Client: I have two sequences. The target is the fluoride-specific ion channel FluC from Cyanophyceae, a membrane protein that lets fluoride out of the cell, and the binder is a minibinder of 68 residues.
Target: MNSPWLLPFWIALGAIPGALARHYLIILFTEKLGTNFPFGTFFVNLSGSVLMGFSVTLIDKNIPWLNGLIIVGFIASYTTFSTYVLDTSKLGQQKRYASALIYFIGSPLGGLLGLKLGIFLAG
Starting design: YDEDEDEVVRFVRARLESGEEAVESRAMREELYSMFGGNPDLVEIALSVYEFLYREMYEEVLEVRRRQ

Here is the predicted structure of the unmutated complex.
């Protein structure tokens, strides 16, 4: 379990369900709310920040396989930065500047507040 | 405690550095420049706020791990 050679296996095992969860949640938000604003990506990253704060507080730093499975694997794949960057650029290219600014700053602000909330809920 | 050996801390640090590279890219700066009506001072403020928020998230994770 604690072998450094097995850590990539645990990360990969967590990453698969993380990416699937993100994928289907974004589809759900697109179907319910449309593509006018990236609500799906925003929700995924916000909820991921809460999960991150919660998990990093509860999971002992000395358990590498569990940190690899849940945090480095699942949460890392569940959250997305590349889609966040593309969504920001897309809003700017559509000349929707208020929405682009709100999303660009709102996402990291929400991320920080979500992280703090997750830490609080675990503590 | 050696934070460089904590896989979670290494992951978050790597994500922070990758994010800084992506938003500092020429393409992203051009988009921000357009969003602020060609005002480079506002672009720098927006990037500074972005980088501050992500650095704060990293520091929160690090503090939690130090207390364990």
């Amino acid at each position: 379990m604690n072998s450094p050679w097995l850590l990539p296996f645990w990360i990969a095992l967590g990453a698969i369900p993380g990416a699937l969860a993100r994928h289907y949640l974004i589809i759900l938000f697109t179907e319910k709310l449309g593509t006018n604003f990236p609500f799906g990506t925003f929700f995924v990253n916000l909820s991921g920040s809460v999960l991150m704060g919660f998990s990093v507080t509860l999971i002992d730093k000395n358990i590498p396989w569990l940190n690899g499975l849940i945090i480095v694997g699942f949460i890392a794949s569940y959250t997305t930065f590349s889609t966040y960057v593309l969504d920001t650029s897309k809003l700017g290219q559509q000349k929707r500047y208020a929405s682009a600014l709100i999303y660009f700053i709102g996402s990291p602000l929400g991320g920080l507040l979500g992280l703090k909330l997750g830490i609080f809920l675990a503590g | 405690y050696d934070e460089d050996e904590d896989e979670v801390v290494r992951f978050v640090r790597a994500r922070l550095e990758s994010g800084e590279e992506a938003v500092e890219s020429r393409a992203m700066r051009e988009e921000l420049y357009s969003m602020f009506g060609g005002n480079p001072d506002l672009v720098e403020i927006a990037l500074s706020v972005y980088e501050f928020l992500y650095r704060e998230m990293y520091e929160e994770v690090l503090e939690v791990r130090r207390r364990q």
How does the starting design sit?

Consultant: It is a three-helix binder lying against a largely greasy, helical face of the target. On its first helix, V8 touches the target's N67 and I71, F11 touches V72 and A76, and R15 hydrogen-bonds to T79 and the backbone of A76. The second helix places M35 and F36 near the target's Y97, A100 and L101. The third runs from V49 and Y50, near F81, Y84, I105 and F104, through L53 and M57, along P108 to L115, to E60, which forms a salt bridge with K116. At its end, the side chains of R65 and Q68 hydrogen-bond to the target backbone around V56, I59 and K61. All of this, structures and binding effects alike, is computed rather than measured, so experiments may disagree.

Client: The first step is Y54→W + Q68→Y. What happens?

Consultant: The pair is predicted to destabilize the complex, so the starting design remains the working design. On helix 3, Y54 rests on the target's P108, while W54 moves over to F81. In the tail, Q68 hydrogen-bonds to the backbone of V56, I59 and K61, and Y68 only grazes T57 and K61. The lost hydrogen bonds probably matter, though the two mutations are not separated.

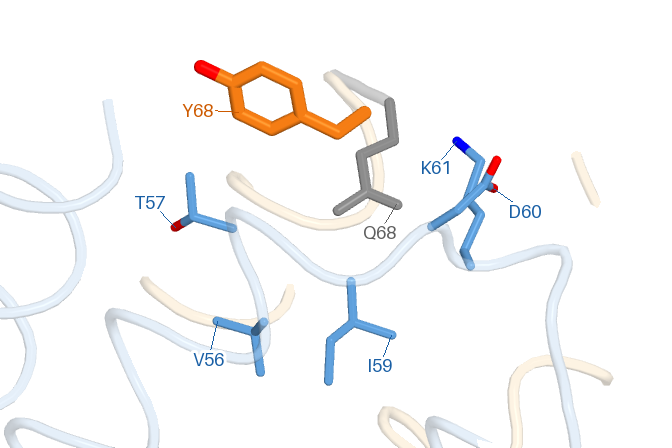
Close-up of Q68→Y, with the old side chain gray, the new one orange and the target's V56, T57, I59, D60 and K61 blue. Here and below, any dashes link polar atoms that lie close in one sampled model; the text follows the consensus of the predictions, so the two can differ.

Client: Next, D6→Y + E56→G?

Consultant: This step is predicted to bind much worse, and neither mutation is kept. D6, near the start of the binder, makes only slight contact with the target's K61, and Y6 makes none that lasts. On helix 3, E56 lies against L112, which G56 hardly reaches. Glycine has no side chain to offer and tends to loosen a helix, a likely but unproven part of the loss.

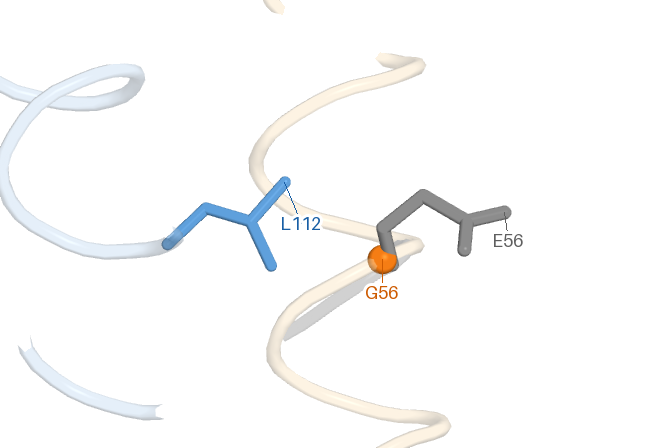
Close-up of E56→G beside the target's L112.

Client: And E7→M + F11→H, both on helix 1?

Consultant: Together they are predicted to stabilize the complex, and both enter the working design. E7 touches only the target's L7; M7 reaches L7, P64 and N67. H11 keeps F11's contact with V72 but gives up A76, and R15 loses its hydrogen bond to T79. A plausible reason for the gain is that an uncharged, flexible methionine suits this greasy patch better than a glutamate. What histidine adds by itself is unknown.

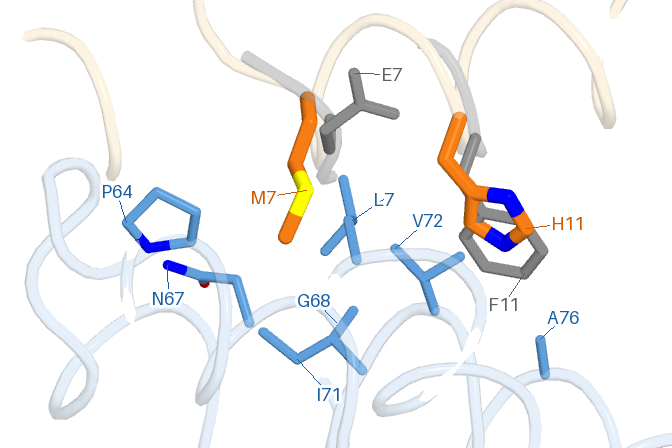
Close-up of E7→M and F11→H with the target's L7, P64, N67, G68, I71, V72 and A76.

Client: With M7 and H11 in place, what does F36→Q + M57→L do?

Consultant: It is predicted to destabilize the complex strongly, so the working design stays as it is. F36, on helix 2, rests on the target's L101; Q36 only brushes Y97. On helix 3, L57 keeps G111, L112 and L115 but loses P108. Putting a polar glutamine where an aromatic ring meets leucine is the more obvious cost, as an inference.

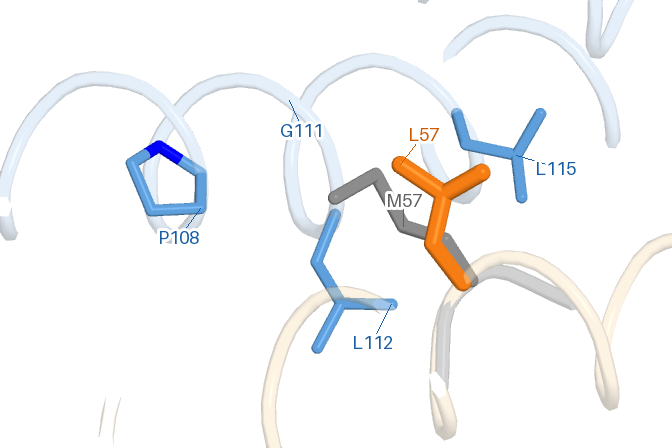
Close-up of M57→L with the target's P108, G111, L112 and L115.

Client: V8→F + Q68→Y?

Consultant: Binding is predicted to be far worse, and the step is dropped. In the working design V8 nestles against the target's N67 and I71, and Q68 holds the backbone of V56, I59 and K61. With both mutations the model finds no arrangement it trusts, so there are no new contacts to interpret. Phenylalanine may simply be too big for V8's place, but the contacts cannot confirm that.

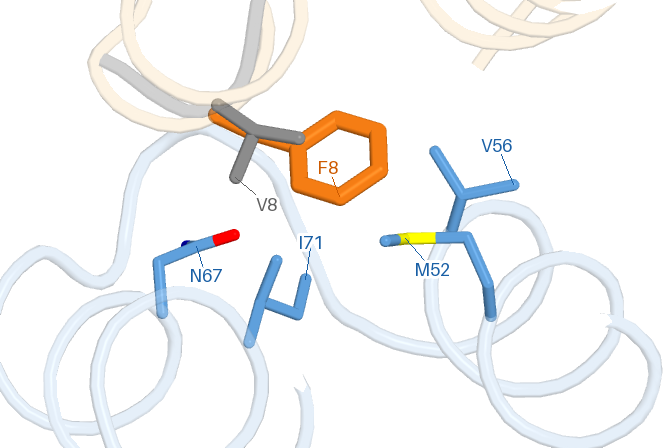
Close-up of V8→F with the target's M52, V56, N67 and I71.

Client: What about L47→I + R65→Y?

Consultant: The complex is predicted to be less stable, and the working design does not change. L47 barely meets the target's F104, and I47 does not meet it at all. R65, near the end of helix 3, uses its side chain to hydrogen-bond to N67 and to the backbone of V56 and I59. Y65 still lies against V56 and K61, and its own backbone still bonds to K61, but those side-chain hydrogen bonds are gone. That loss is the likelier cause.

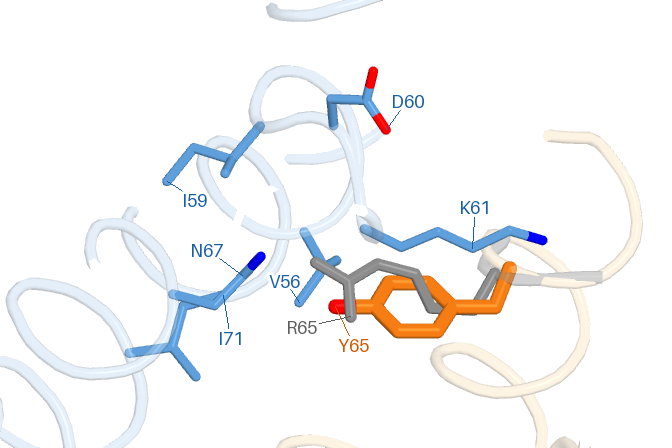
Close-up of R65→Y with the target's V56, I59, D60, K61, N67 and I71.

Client: Y50→F + Q68→R?

Consultant: This one is predicted to bind worse and is not adopted. F50 keeps Y50's neighbors on the target, F81, Y84 and F104, and adds P108. R68 still hydrogen-bonds to the backbone, but only at T57 instead of V56, I59 and K61. The thinner bonding in the tail may explain the loss, since the contacts at position 50 look no poorer.

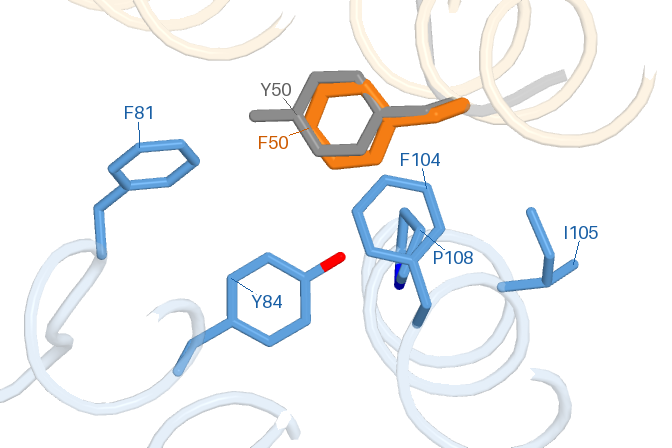
Close-up of Y50→F with the target's F81, Y84, F104, I105 and P108.

Client: And L53→V + E56→R, one turn apart on helix 3?

Consultant: Predicted binding is essentially unchanged, so the working design keeps L53 and E56. V53 holds on to the target's P108 and L109 and also meets L112; R56 stays against L112, as E56 does. Both swaps preserve the local contacts, which probably explains the even result, although M57 loses P108 and E60 no longer lies against K116.

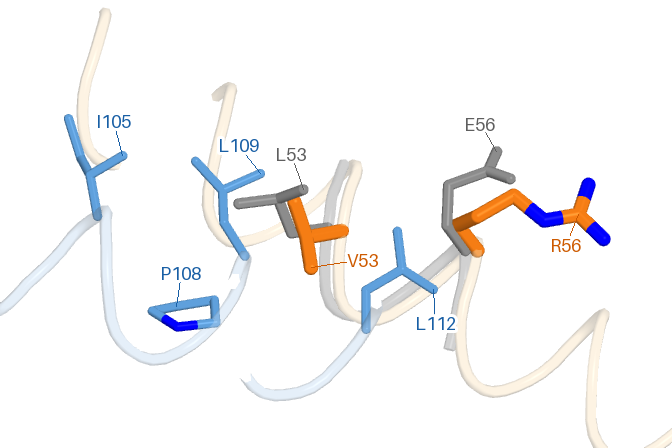
Close-up of L53→V and E56→R with the target's I105, P108, L109 and L112.

Client: M35→Y + M57→Y?

Consultant: The pair is predicted to destabilize the complex, and both methionines stay. On helix 2, M35 touches the target's T88, G92 and A100, whereas Y35 touches T88 and S89. On helix 3, Y57 loses P108 but keeps G111, L112 and L115. A rigid ring may fit these places less well than a flexible methionine; which swap costs more is not resolved.

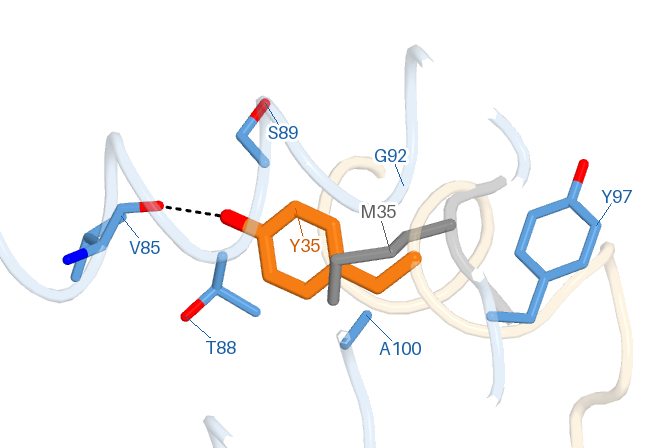
Close-up of M35→Y with the target's V85, T88, S89, G92, Y97 and A100.

Client: M57→Y again, now with R65→K?

Consultant: Binding is predicted to be much worse, and the working design stands. Y57 again gives up P108, though it reaches S49. K65 keeps the positive charge of R65 and a hydrogen bond to the backbone of I59, but loses those to N67 and the backbone of V56, as well as its own backbone's bond to K61. Charge alone seems not to replace arginine's wider hydrogen bonding.

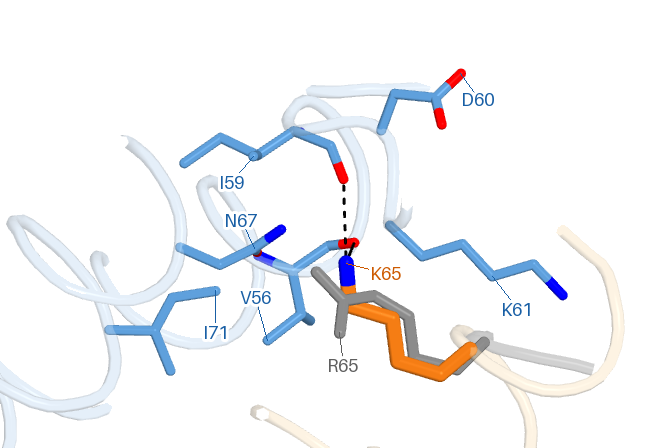
Close-up of R65→K with the target's V56, I59, D60, K61, N67 and I71.

Client: Then R65→Y + Q68→R, which moves the arginine to the tail?

Consultant: That is predicted to destabilize the complex strongly, and it is not carried forward. R68 does well locally, with hydrogen bonds to the backbone of S55, V56 and I59. Y65, however, keeps only its contact with K61 and loses every hydrogen bond R65 makes. The new arginine apparently does not make up for the old one, and contacts from Y1, Y54 and M57 disappear too.

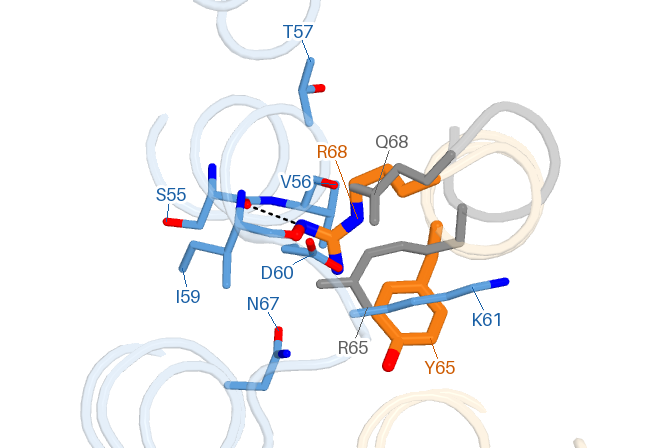
Close-up of R65→Y and Q68→R with the target's S55, V56, T57, I59, D60, K61 and N67.

Client: V8→L + E31→T?

Consultant: Predicted binding gets worse, so V8 and E31 remain. L8 meets the target's V56 and I71 instead of N67 and I71, and the neighboring M7 loses P64. On helix 2, T31 still touches S89 but no longer hydrogen-bonds to it. The missing hydrogen bond and the disturbed fit around position 8 are both reasonable suspects.

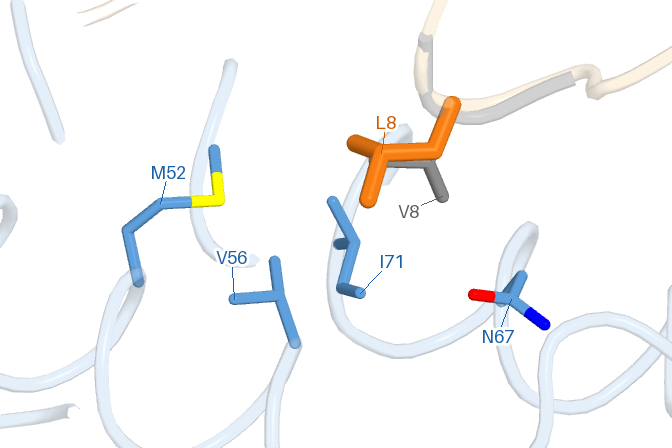
Close-up of V8→L with the target's M52, V56, N67 and I71.

Client: D6→G + L53→H?

Consultant: This is predicted to bind much worse, and the working design is unchanged. G6 loses D6's slight contact with K61, and Y1 lets go of K61 as well. H53 touches P108, L109 and L112, so it has no shortage of neighbors. The likely trouble is their kind, a polar ring set among greasy residues, but the contacts alone don't settle it.

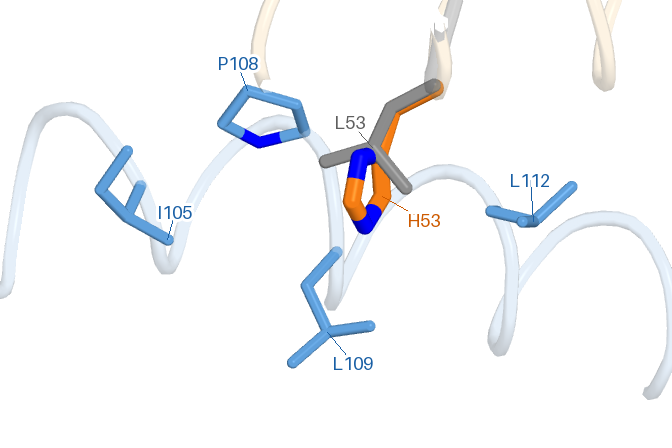
Close-up of L53→H with the target's I105, P108, L109 and L112.

Client: And Y50→H + V64→A, also on helix 3?

Consultant: The complex is predicted to be more stable, and both mutations join M7 and H11 in the working design. Y50 leans on the target's F81, Y84 and F104; H50 keeps F104 and gains a hydrogen bond to Y84. V64 touches V56, T57 and I119, while the smaller A64 keeps only I119. The new hydrogen bond may be what pays, and Y54 now reaches F81, but the pair is not separated.

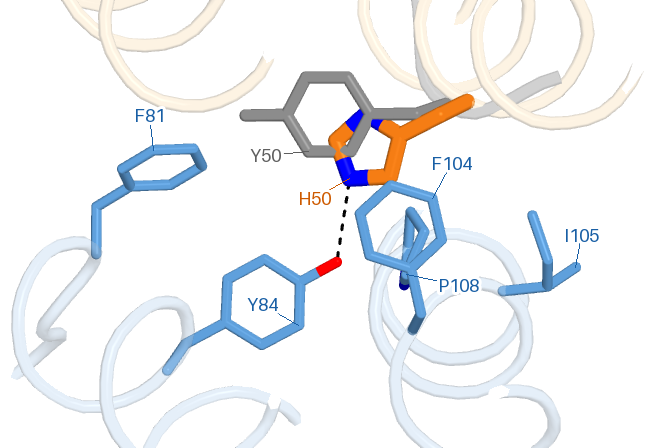
Close-up of Y50→H with the target's F81, Y84, F104, I105 and P108.

Client: From there, V8→A + Y54→K?

Consultant: The step is predicted to bind worse and is left out. A8 still touches I71 but loses N67. K54 keeps Y54's contacts with F81 and P108. Alanine probably fills too little of the space beside N67 and I71, and trading an aromatic ring for a charged chain next to F81 may cost something as well.

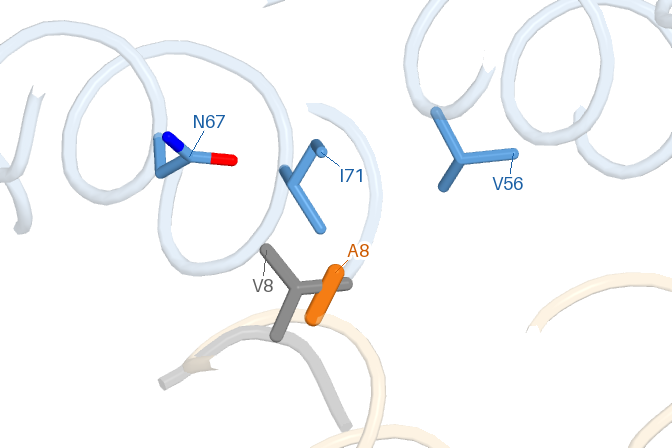
Close-up of V8→A with the target's V56, N67 and I71.

Client: E60→D + Q68→Y?

Consultant: Together these are predicted to destabilize the complex strongly, so neither is kept. D60 preserves the salt bridge with the target's K116, but, being shorter, loses L115. Y68 only skims K61, where Q68 hydrogen-bonds to the backbone of V56, T57, I59 and K61. The tail's lost hydrogen bonds look like the larger change, as an inference.

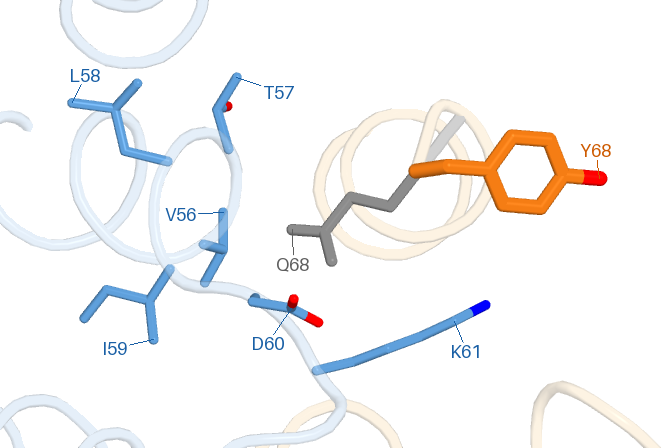
Close-up of Q68→Y with the target's V56, T57, L58, I59, D60 and K61.

Client: G19→L + M28→F, on helices 1 and 2?

Consultant: They are predicted to bind better, and both enter the working design. G19 scarcely meets the target's F81, whereas L19 covers F81 and Y84. M28 has a faint contact with V85, and F28 settles against V85, T88 and F104. More greasy surface against greasy and aromatic neighbors is the probable reason, with the credit shared.

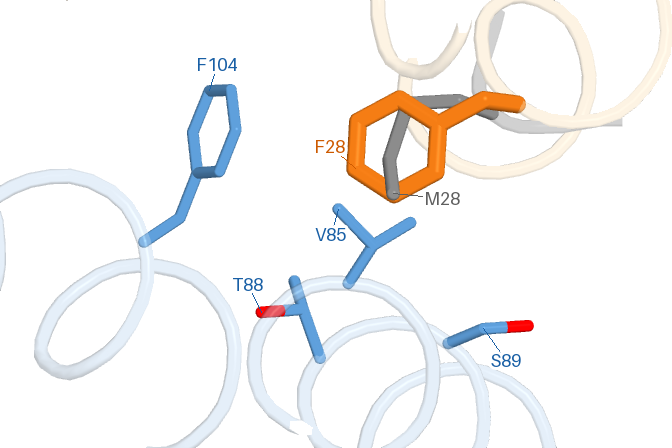
Close-up of M28→F with the target's V85, T88, S89 and F104.

Client: L16→P + R65→E?

Consultant: Binding is predicted to be far worse, and the working design holds. P16 loses L16's contact with F81, and proline tends to break a helix. E65 loses all of R65's hydrogen bonds and only grazes V56 and K61. The whole binder also shifts on the target, so the damage can't be assigned to one mutation.

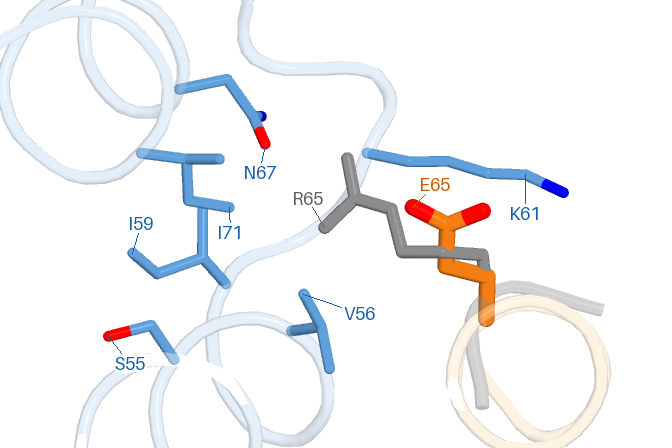
Close-up of R65→E with the target's S55, V56, I59, K61, N67 and I71.

Client: And D6→N + E60→K?

Consultant: The pair is predicted to destabilize the complex, and it is not adopted. N6 loses the faint contact D6 has with K61, and Y1 leaves K61 too. K60 still touches L115, but its salt bridge with K116 is gone. Two positive charges facing each other would be expected to repel, which probably contributes.

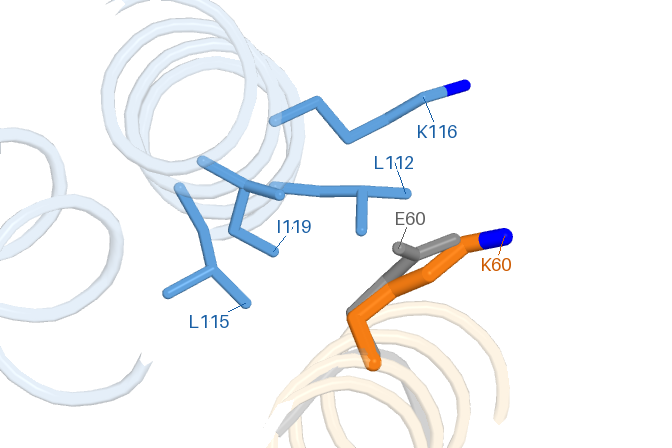
Close-up of E60→K with the target's L112, L115, K116 and I119.

Client: So which design comes out best overall?

Consultant: The working design after G19→L + M28→F. It carries E7→M, F11→H, G19→L, M28→F, Y50→H and V64→A, and is predicted to bind far better than the starting design, with a confidently modelled interface.
Final design: YDEDEDMVVRHVRARLESLEEAVESRAFREELYSMFGGNPDLVEIALSVHEFLYREMYEEVLEARRRQ

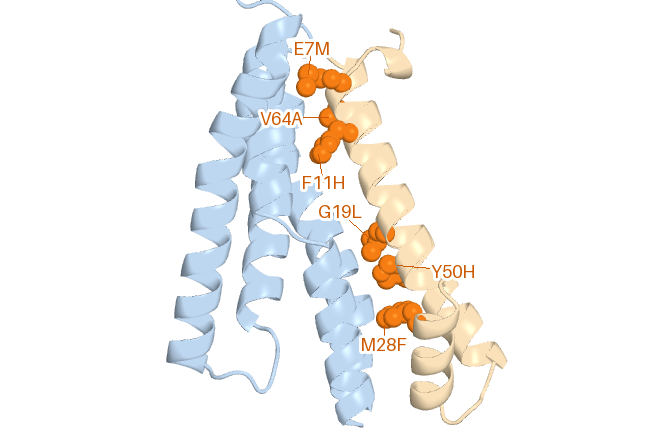
The whole final complex, target pale blue and binder pale orange, with the side chains that differ from the starting design as orange spheres.

Client: What does this target want from a binder, then?

Consultant: The predictions favor greasy side chains across the middle and a few well-placed polar ones at the edges. Position 7 seems to suit methionine, and positions 19 and 28 suit leucine and phenylalanine against F81, Y84, V85 and F104, though each gain came from a pair. Position 8 favors valine: alanine, leucine and phenylalanine all appear in losing steps. Methionine at 35 and 57 and phenylalanine at 36 also look worth keeping. Position 53 tolerates valine, while histidine there sits in a strongly losing pair.

At the edges, R65 and Q68 hold the target's exposed backbone from V56 to K61. Every step that changes either one loses, always with a partner mutation, so they are best left alone. At 60, a glutamate to face K116 is favored over aspartate or lysine, and at 50, histidine can hydrogen-bond to Y84. What to avoid is polar groups facing the greasy center, glycine or proline within the helices, and positive charge beside K116. Since most mutations were tried in pairs, these are leanings rather than rules.